# Designing a minibinder against a nucleotidyl transferase domain protein

The target is a polymerase nucleotidyl transferase domain-containing protein from unclassified Planctomycetota: MPVRSTGSADMQMSAEEHDALSRVAQALRDRFGAKEVILYGSAARGQLDEESDIDLLVVLPRMDWEIQKQIIGVCFEAQLVCGRVFSATCFTTQEMASSPLRSSPLVLAARREGQDL

The starting design is a 93-residue minibinder: QEVTVEIKLTAKSVAKLRVLRPGRAVQLPGRVTLNGRPFRASVLLPTDPDRDPLLVARPARARAGDRLRARGRVLRPSRATPRAFVEARVISQ

The two are predicted to dock like this:
């Protein structure tokens, strides 16, 4: 019991997870024009455990249902390759420029602790 | 085919719900029972009012520790991880 708690609380991303993350970030920039792809949450704090998701905050110029579905697909393909769940929360550049959402606790935490990829 | 999932909101889940925009979806961790066995799930909740009016009404009231139930379809059982992927609509809190 104690051994599992210790081992689970402080895992770093594996080489496969890092590679999948890089491919996801590249796809978000190349296919969707993302201006920011921020890794946040437990992965960014170095506190990934076996049940943690890799959380991304994404800022891109346009967002609609078709784009949302495609981004979910990119994240799901990464999961199929490396076994880790990727979760993207997306905002438009206009929302980050002029919406109260830019001051939400989620966005503030991601900007404070996150890593732009 | 159709399953019920239970979602226990964490602080991160609430933070995602608070920033949810019309025409988007939120992905939250949950649990589903398949053939009498429990599995972890990644639950996709669309925000379209015509598809899930309960979700549209609830983001401002959501608190960590709250439990939601949703119904939907398993899109893909996980073979590489112990997580199902479920597209669902909230049916109760």
């Amino acid at each position: 019991m104690p051994v599992r708690s210790t081992g689970s609380a402080d895992m770093q991303m594996s080489a496969e997870e890092h590679d999948a993350l890089s491919r996801v970030a590249q796809a978000l920039r190349d296919r969707f024009g993302a201006k920011e792809v921020i890794l946040y949450g437990s992965a960014a704090r170095g506190q990934l455990d076996e049940e943690s998701d890799i959380d991304l905050l994404v800022v891109l110029p346009r967002m609609d249902w078709e784009i949302q579905k495609q981004i979910i697909g990119v994240c799901f393909e990464a999961q199929l390759v490396c076994g880790r769940v990727f979760s993207a929360t997306c905002f438009t550049t206009q929302e980050m420029a002029s919406s109260p959402l830019r001051s939400s606790p989620l966005v503030l935490a991601a900007r404070r602790e996150g890593q732009d990829l | 085919q159709e399953v019920t999932v239970e979602i226990k909101l964490t602080a991160k889940s609430v933070a995602k719900l608070r920033v949810l925009r019309p025409g988007r979806a939120v992905q939250l961790p949950g649990r589903v029972t398949l053939n009498g066995r429990p599995f972890r799930a990644s639950v996709l909740l669309p925000t379209d009012p015509d598809r899930d009016p309960l979700l549209v009404a609830r983001p401002a009231r959501a608190r960590a520790g709250d439990r939601l139930r949703a119904r939907g379809r398993v899109l893909r059982p996980s073979r590489a991880t112990p997580r199902a992927f479920v597209e669902a609509r909230v049916i109760s809190q």

## The site

On the binder's helix, K12 and K16 form salt bridges with target D55, while V19 rests against target F91, L101 and L106. Binder R21 and R24 pair with target E95. The binder's sheet covers target W65, I72 and F76, and its R40 and R83 pair with target E51 and D53, respectively.

All structures and outcomes here are computed predictions, with no binding measurements behind them. Each variant is compared with the template, the best design so far, and every change is in the binder.

## The binder's helix and sheet

Compared with the starting template, do R21Q, L44F, R76E and F85W improve binding? No, predicted binding is on a par, and the template stays. Binder W85 keeps target I72 and adds C75, F76 and a hydrogen bond to Q79, while binder F44 still meets I72. However, binder Q21 loses the salt bridge to target E95, and binder E76 leaves target F76. Gains and losses may cancel.

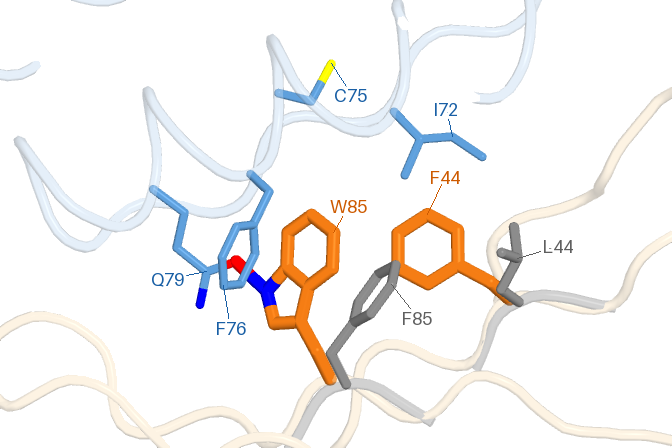
F85W and L44F near target I72, C75, F76 and Q79, with old side chains gray, new ones orange and target residues blue. Dashes in these pictures mark polar contacts in a single prediction; only those that persist from model to model count as bonds in the text.

Do A15E and V19A compromise recognition of the target? Yes, predicted recognition suffers. Binder position 15 touches target L106 either way, but binder A19 keeps only target F91, losing L101 and L106. Alanine is probably too small for this hydrophobic patch.

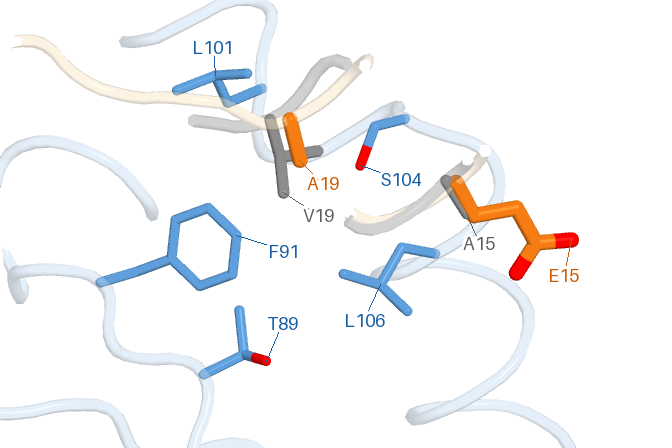
V19A and A15E near target F91, L101 and L106.

Is there any binding benefit from V19A, R24S and R83D? None: they are a predicted liability. Binder A19 only grazes its patch, and binder S24 loses the salt bridge to target E95. Binder position 83 trades target E51, D53 and V85 for F76 and Q79. The binder also shifts, making blame hard to assign.

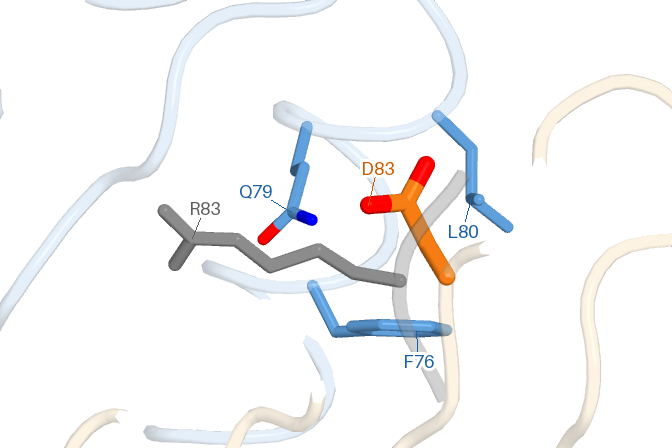
R83D near target F76, Q79 and L80, with the template laid onto the new pose.

Do K12N, K16F and G23F help or hurt? They hurt predicted binding badly. Both binder lysines pair with target D55 in the template, and binder G23 brushes target W65. The variant cannot be placed reliably, so its contacts are unknown. Lost charge pairing and crowding at position 23 are both plausible causes.

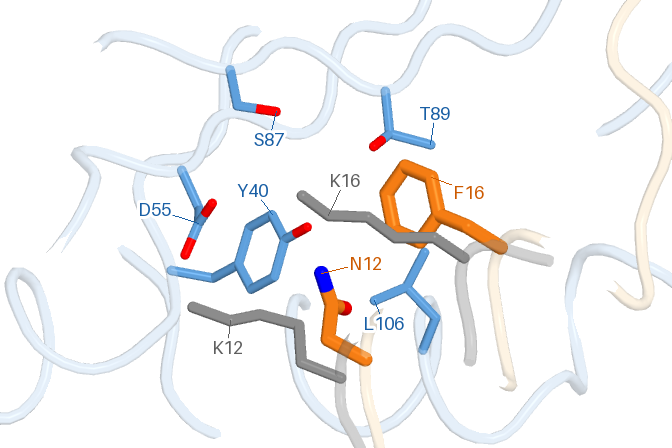
K16F and K12N near target D55 and S87, with the variant laid onto the template's pose.

Is the variant with A15E, S42V, R83D and F85Y worth pursuing? Yes, it is predicted to bind better and becomes the template. Binder position 83 gives up its salt bridge to target D53, and binder position 85 moves from target I72 to F76. Both now hydrogen-bond to target Q79. Binder V42 packs against target V85, which serine only skims, and binder E15 retains target L106. Better engagement of the target helix may outweigh the lost salt bridges, though no change is tested alone.

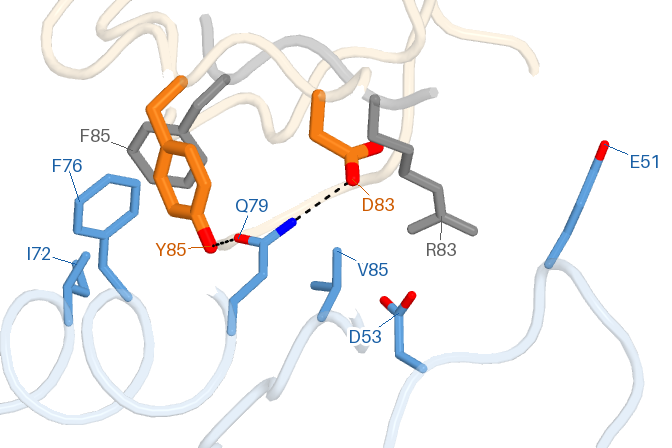
R83D and F85Y near target D53, I72, F76 and Q79.

## The sheet and its surroundings

Against this template, do V19A, P46Y, A80R and T81S improve binding? No, predicted binding declines. Binder Y46 covers target W65 better than proline, but binder A19 loses target L101 and binder S81 loosens its contact with target Q79. Binder position 80 stays off the interface. The smaller side chains probably cost more than tyrosine adds.

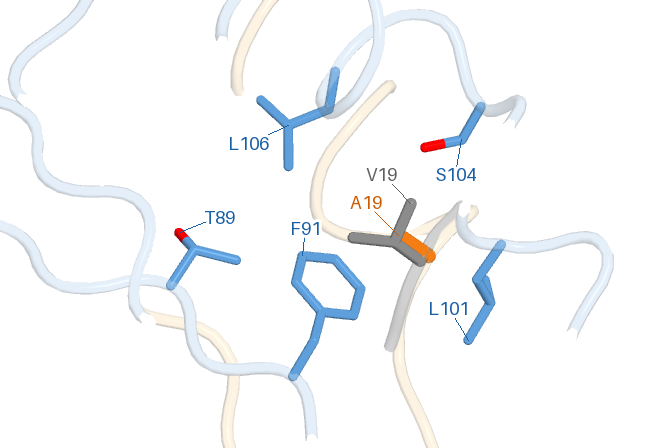
V19A near target F91, L101 and L106.

Do T47S and P77E compromise recognition? No, predicted recognition improves, and both join the template. Neither position contacts the target steadily, before or after, so the effect seems indirect. Replacing proline may relax its strand. Elsewhere, some contacts disappear, while binder Q27 gains target I72 and binder R40 hydrogen-bonds to the backbone of target G83.

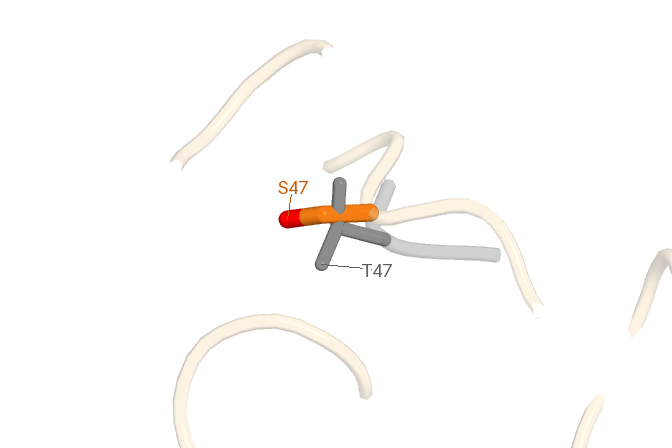
T47S, with no target residue close enough to draw.

Is there any benefit from V42T, L44F, D83F and Y85F? None: binding is expected to weaken. Binder T42 loses target F76, and binder F44 exchanges target W65 and K69 for I72. The phenylalanines at binder 83 and 85 still pack, but lose hydrogen bonds to target Q79 and the K69 backbone, respectively. This surface appears to reward polar groups alongside hydrophobic ones.

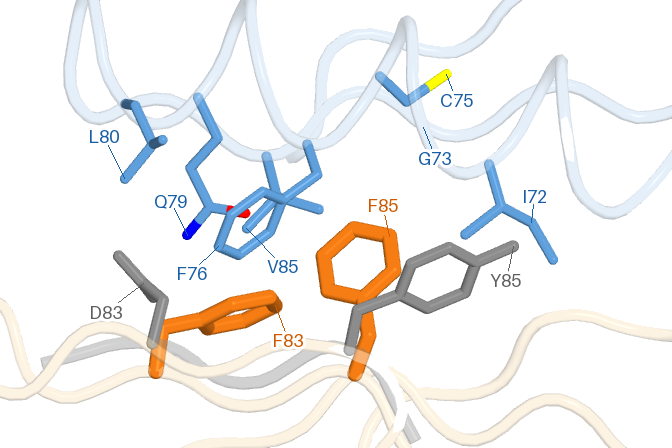
Y85F and D83F near target I72, F76 and Q79.

Do P38R, R79D and A80E help or hurt? They help predicted binding, and all three enter the template. None of these positions has a lasting target contact in either design, so direct contacts do not explain the gain. Elsewhere, binder G23 and R24 gain hydrogen bonds to the backbones of target W65 and M63, suggesting a subtly different fit.

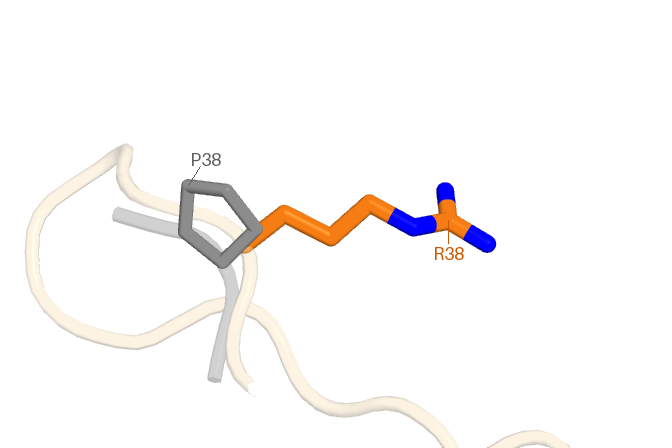
P38R, with no target residue within drawing range.

## The target helix and neighbouring strands

Is the variant with Q27R, S78N, A84L and Y85L worth pursuing? No, it is predicted to bind far worse. Binder L85 keeps target I72 and F76 but loses G73 and the K69 backbone bond. Binder R27 moves a hydrogen bond from the backbone of target F86 to that of A88, while binder positions 78 and 84 keep their contacts. Losing tyrosine plausibly contributes.

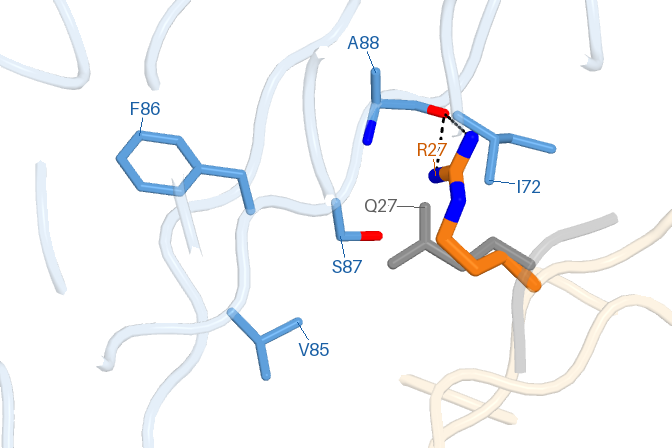
Q27R near target I72, F86 and A88.

Compared with the template, do E15L, R24Y, A25V and R40E improve binding? No, predicted binding falls sharply. Binder L15 gains packing against target P105 and L106, and binder V25 retains target W65. But binder Y24 loses the target E95 salt bridge and M63 hydrogen bond, binder E40 leaves target G83 and V85, and the binder repositions. Added hydrophobic contact apparently cannot replace the arginines.

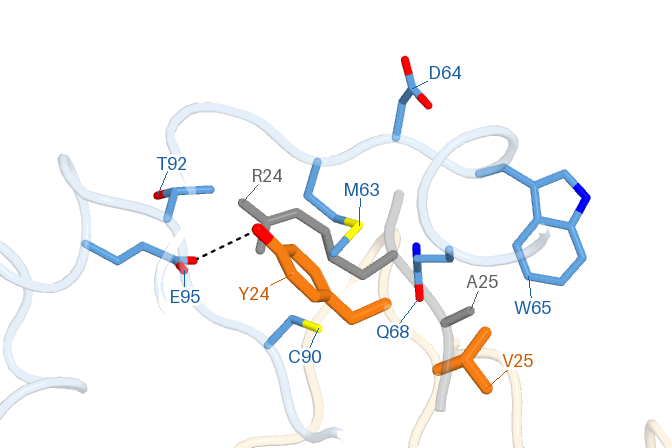
R24Y and A25V near target M63, W65, Q68 and E95.

Do K12R, R40A and Y85Q compromise recognition? Yes, severely, in the prediction. Binder R12 still pairs with target D55 but approaches the positive target R45. Binder A40 loses target G83 and V85, and binder Q85 retains only target F76. Repulsion, reduced packing and lost hydrogen bonds could all contribute.

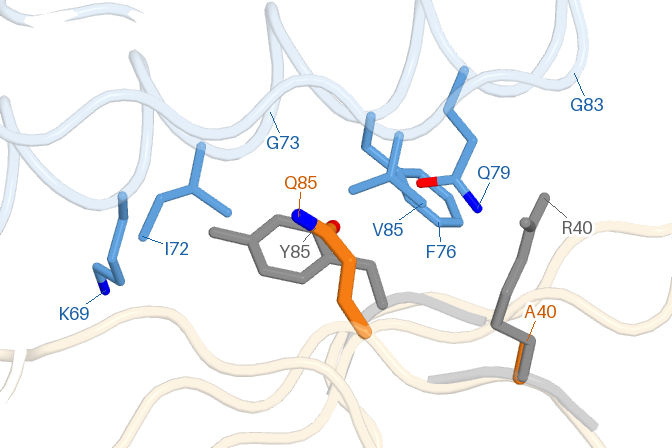
Y85Q and R40A near target K69, F76, G83 and V85.

Is there any benefit from R21N and Y85M? None: they are a large predicted liability. Binder N21 exchanges the target E95 salt bridge for a hydrogen bond and loses target L101. Binder M85 preserves tyrosine's packing partners but cannot bond to the target K69 backbone. Packing alone may be insufficient there, although the lost arginine could also explain the drop.

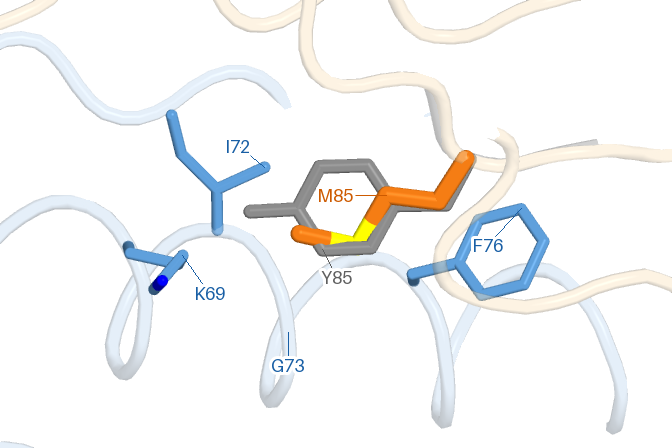
Y85M near target K69, I72, G73 and F76.

## The charged contacts

Do R21H and R24D help or hurt? They hurt predicted binding. Binder H21 keeps target L101 and hydrogen-bonds to target E95, while binder D24 detaches from target M63 and E95. Losing both salt bridges to that glutamate is the likely cost.

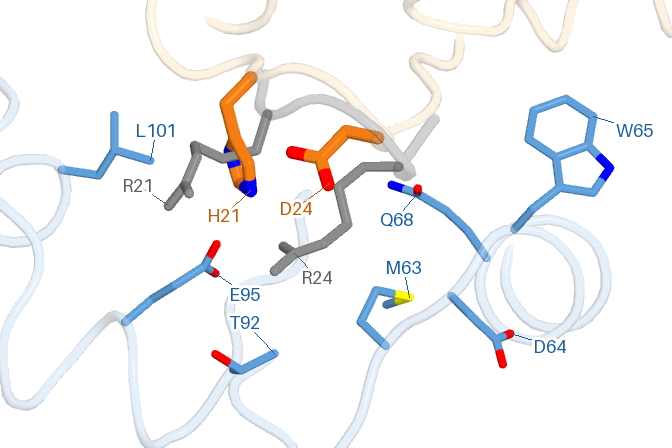
R24D and R21H near target M63, E95 and L101.

Is the variant with K12F and D83F worth pursuing? No, its modelled binding is much worse. Binder F12 lies against target Y40 and D55 without lysine's salt bridge. Binder F83 touches target F76, Q79 and L80 without aspartate's hydrogen bond. Covering polar groups without offering them partners is probably unfavorable.

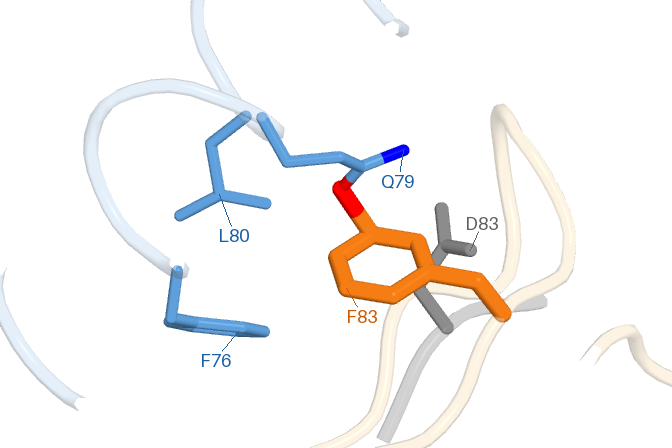
D83F near target F76, Q79 and L80.

Relative to the template, do R21Y and R40V improve binding? No, predicted binding declines steeply. Binder Y21 loses target E95 and L101, and binder V40 loses target G83 and V85. Arginine's reach and polar tip seem valuable, though the two effects cannot be separated.

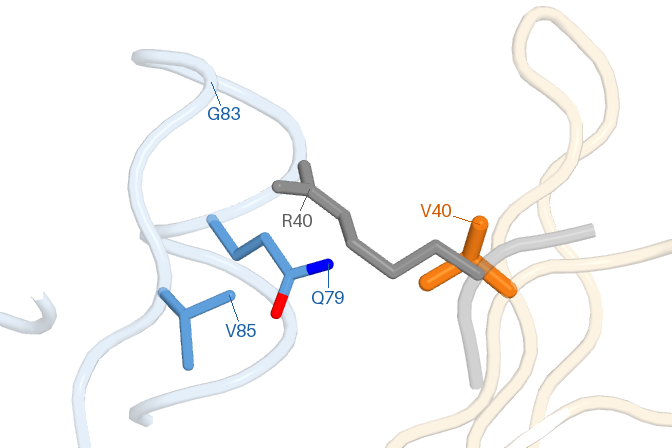
R40V near target Q79, G83 and V85.

## The whole interface

The best design carries A15E, P38R, S42V, T47S, P77E, R79D, A80E, R83D and F85Y. It is predicted to bind far better than the start, with a confidently modelled interface.

Its sequence is: QEVTVEIKLTAKSVEKLRVLRPGRAVQLPGRVTLNGRRFRAVVLLPSDPDRDPLLVARPARARAGDRLRARGRVLRESDETPDAYVEARVISQ

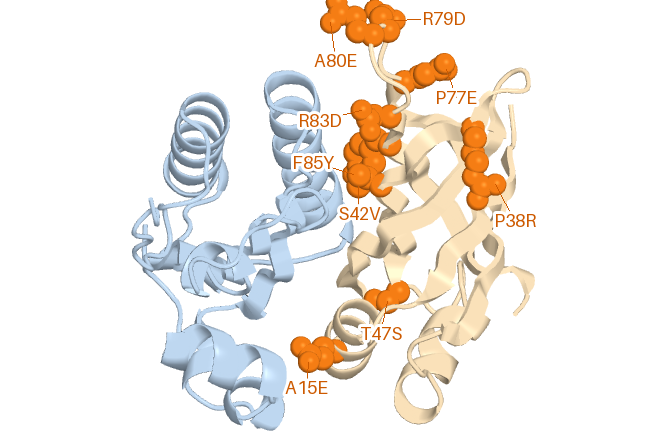
The final complex, with the target pale blue, the binder pale orange and side chains that differ from the start as orange spheres.

Because the changes come in groups, preferences at single positions remain inferences. The predictions favor positive binder residues facing the target's acids: K12 at target D55, and R21 and R24 at target E95. They also favor keeping binder K16 near target S87, binder R40 reaching the target G83 backbone, and binder V19 against target F91 and L101.

Along the target helix, they favor packing combined with hydrogen bonding. Binder Y85 covers target I72, G73 and F76 while bonding to the K69 backbone, and binder D83 bonds to target Q79. Changes outside the interface, including replacement of binder prolines 38 and 77, also accompany predicted gains.

The predictions disfavor alanine at binder 19, removal of the positive charges above, and, once D83 and Y85 are in place, substitutes that keep packing but give up their hydrogen bonds.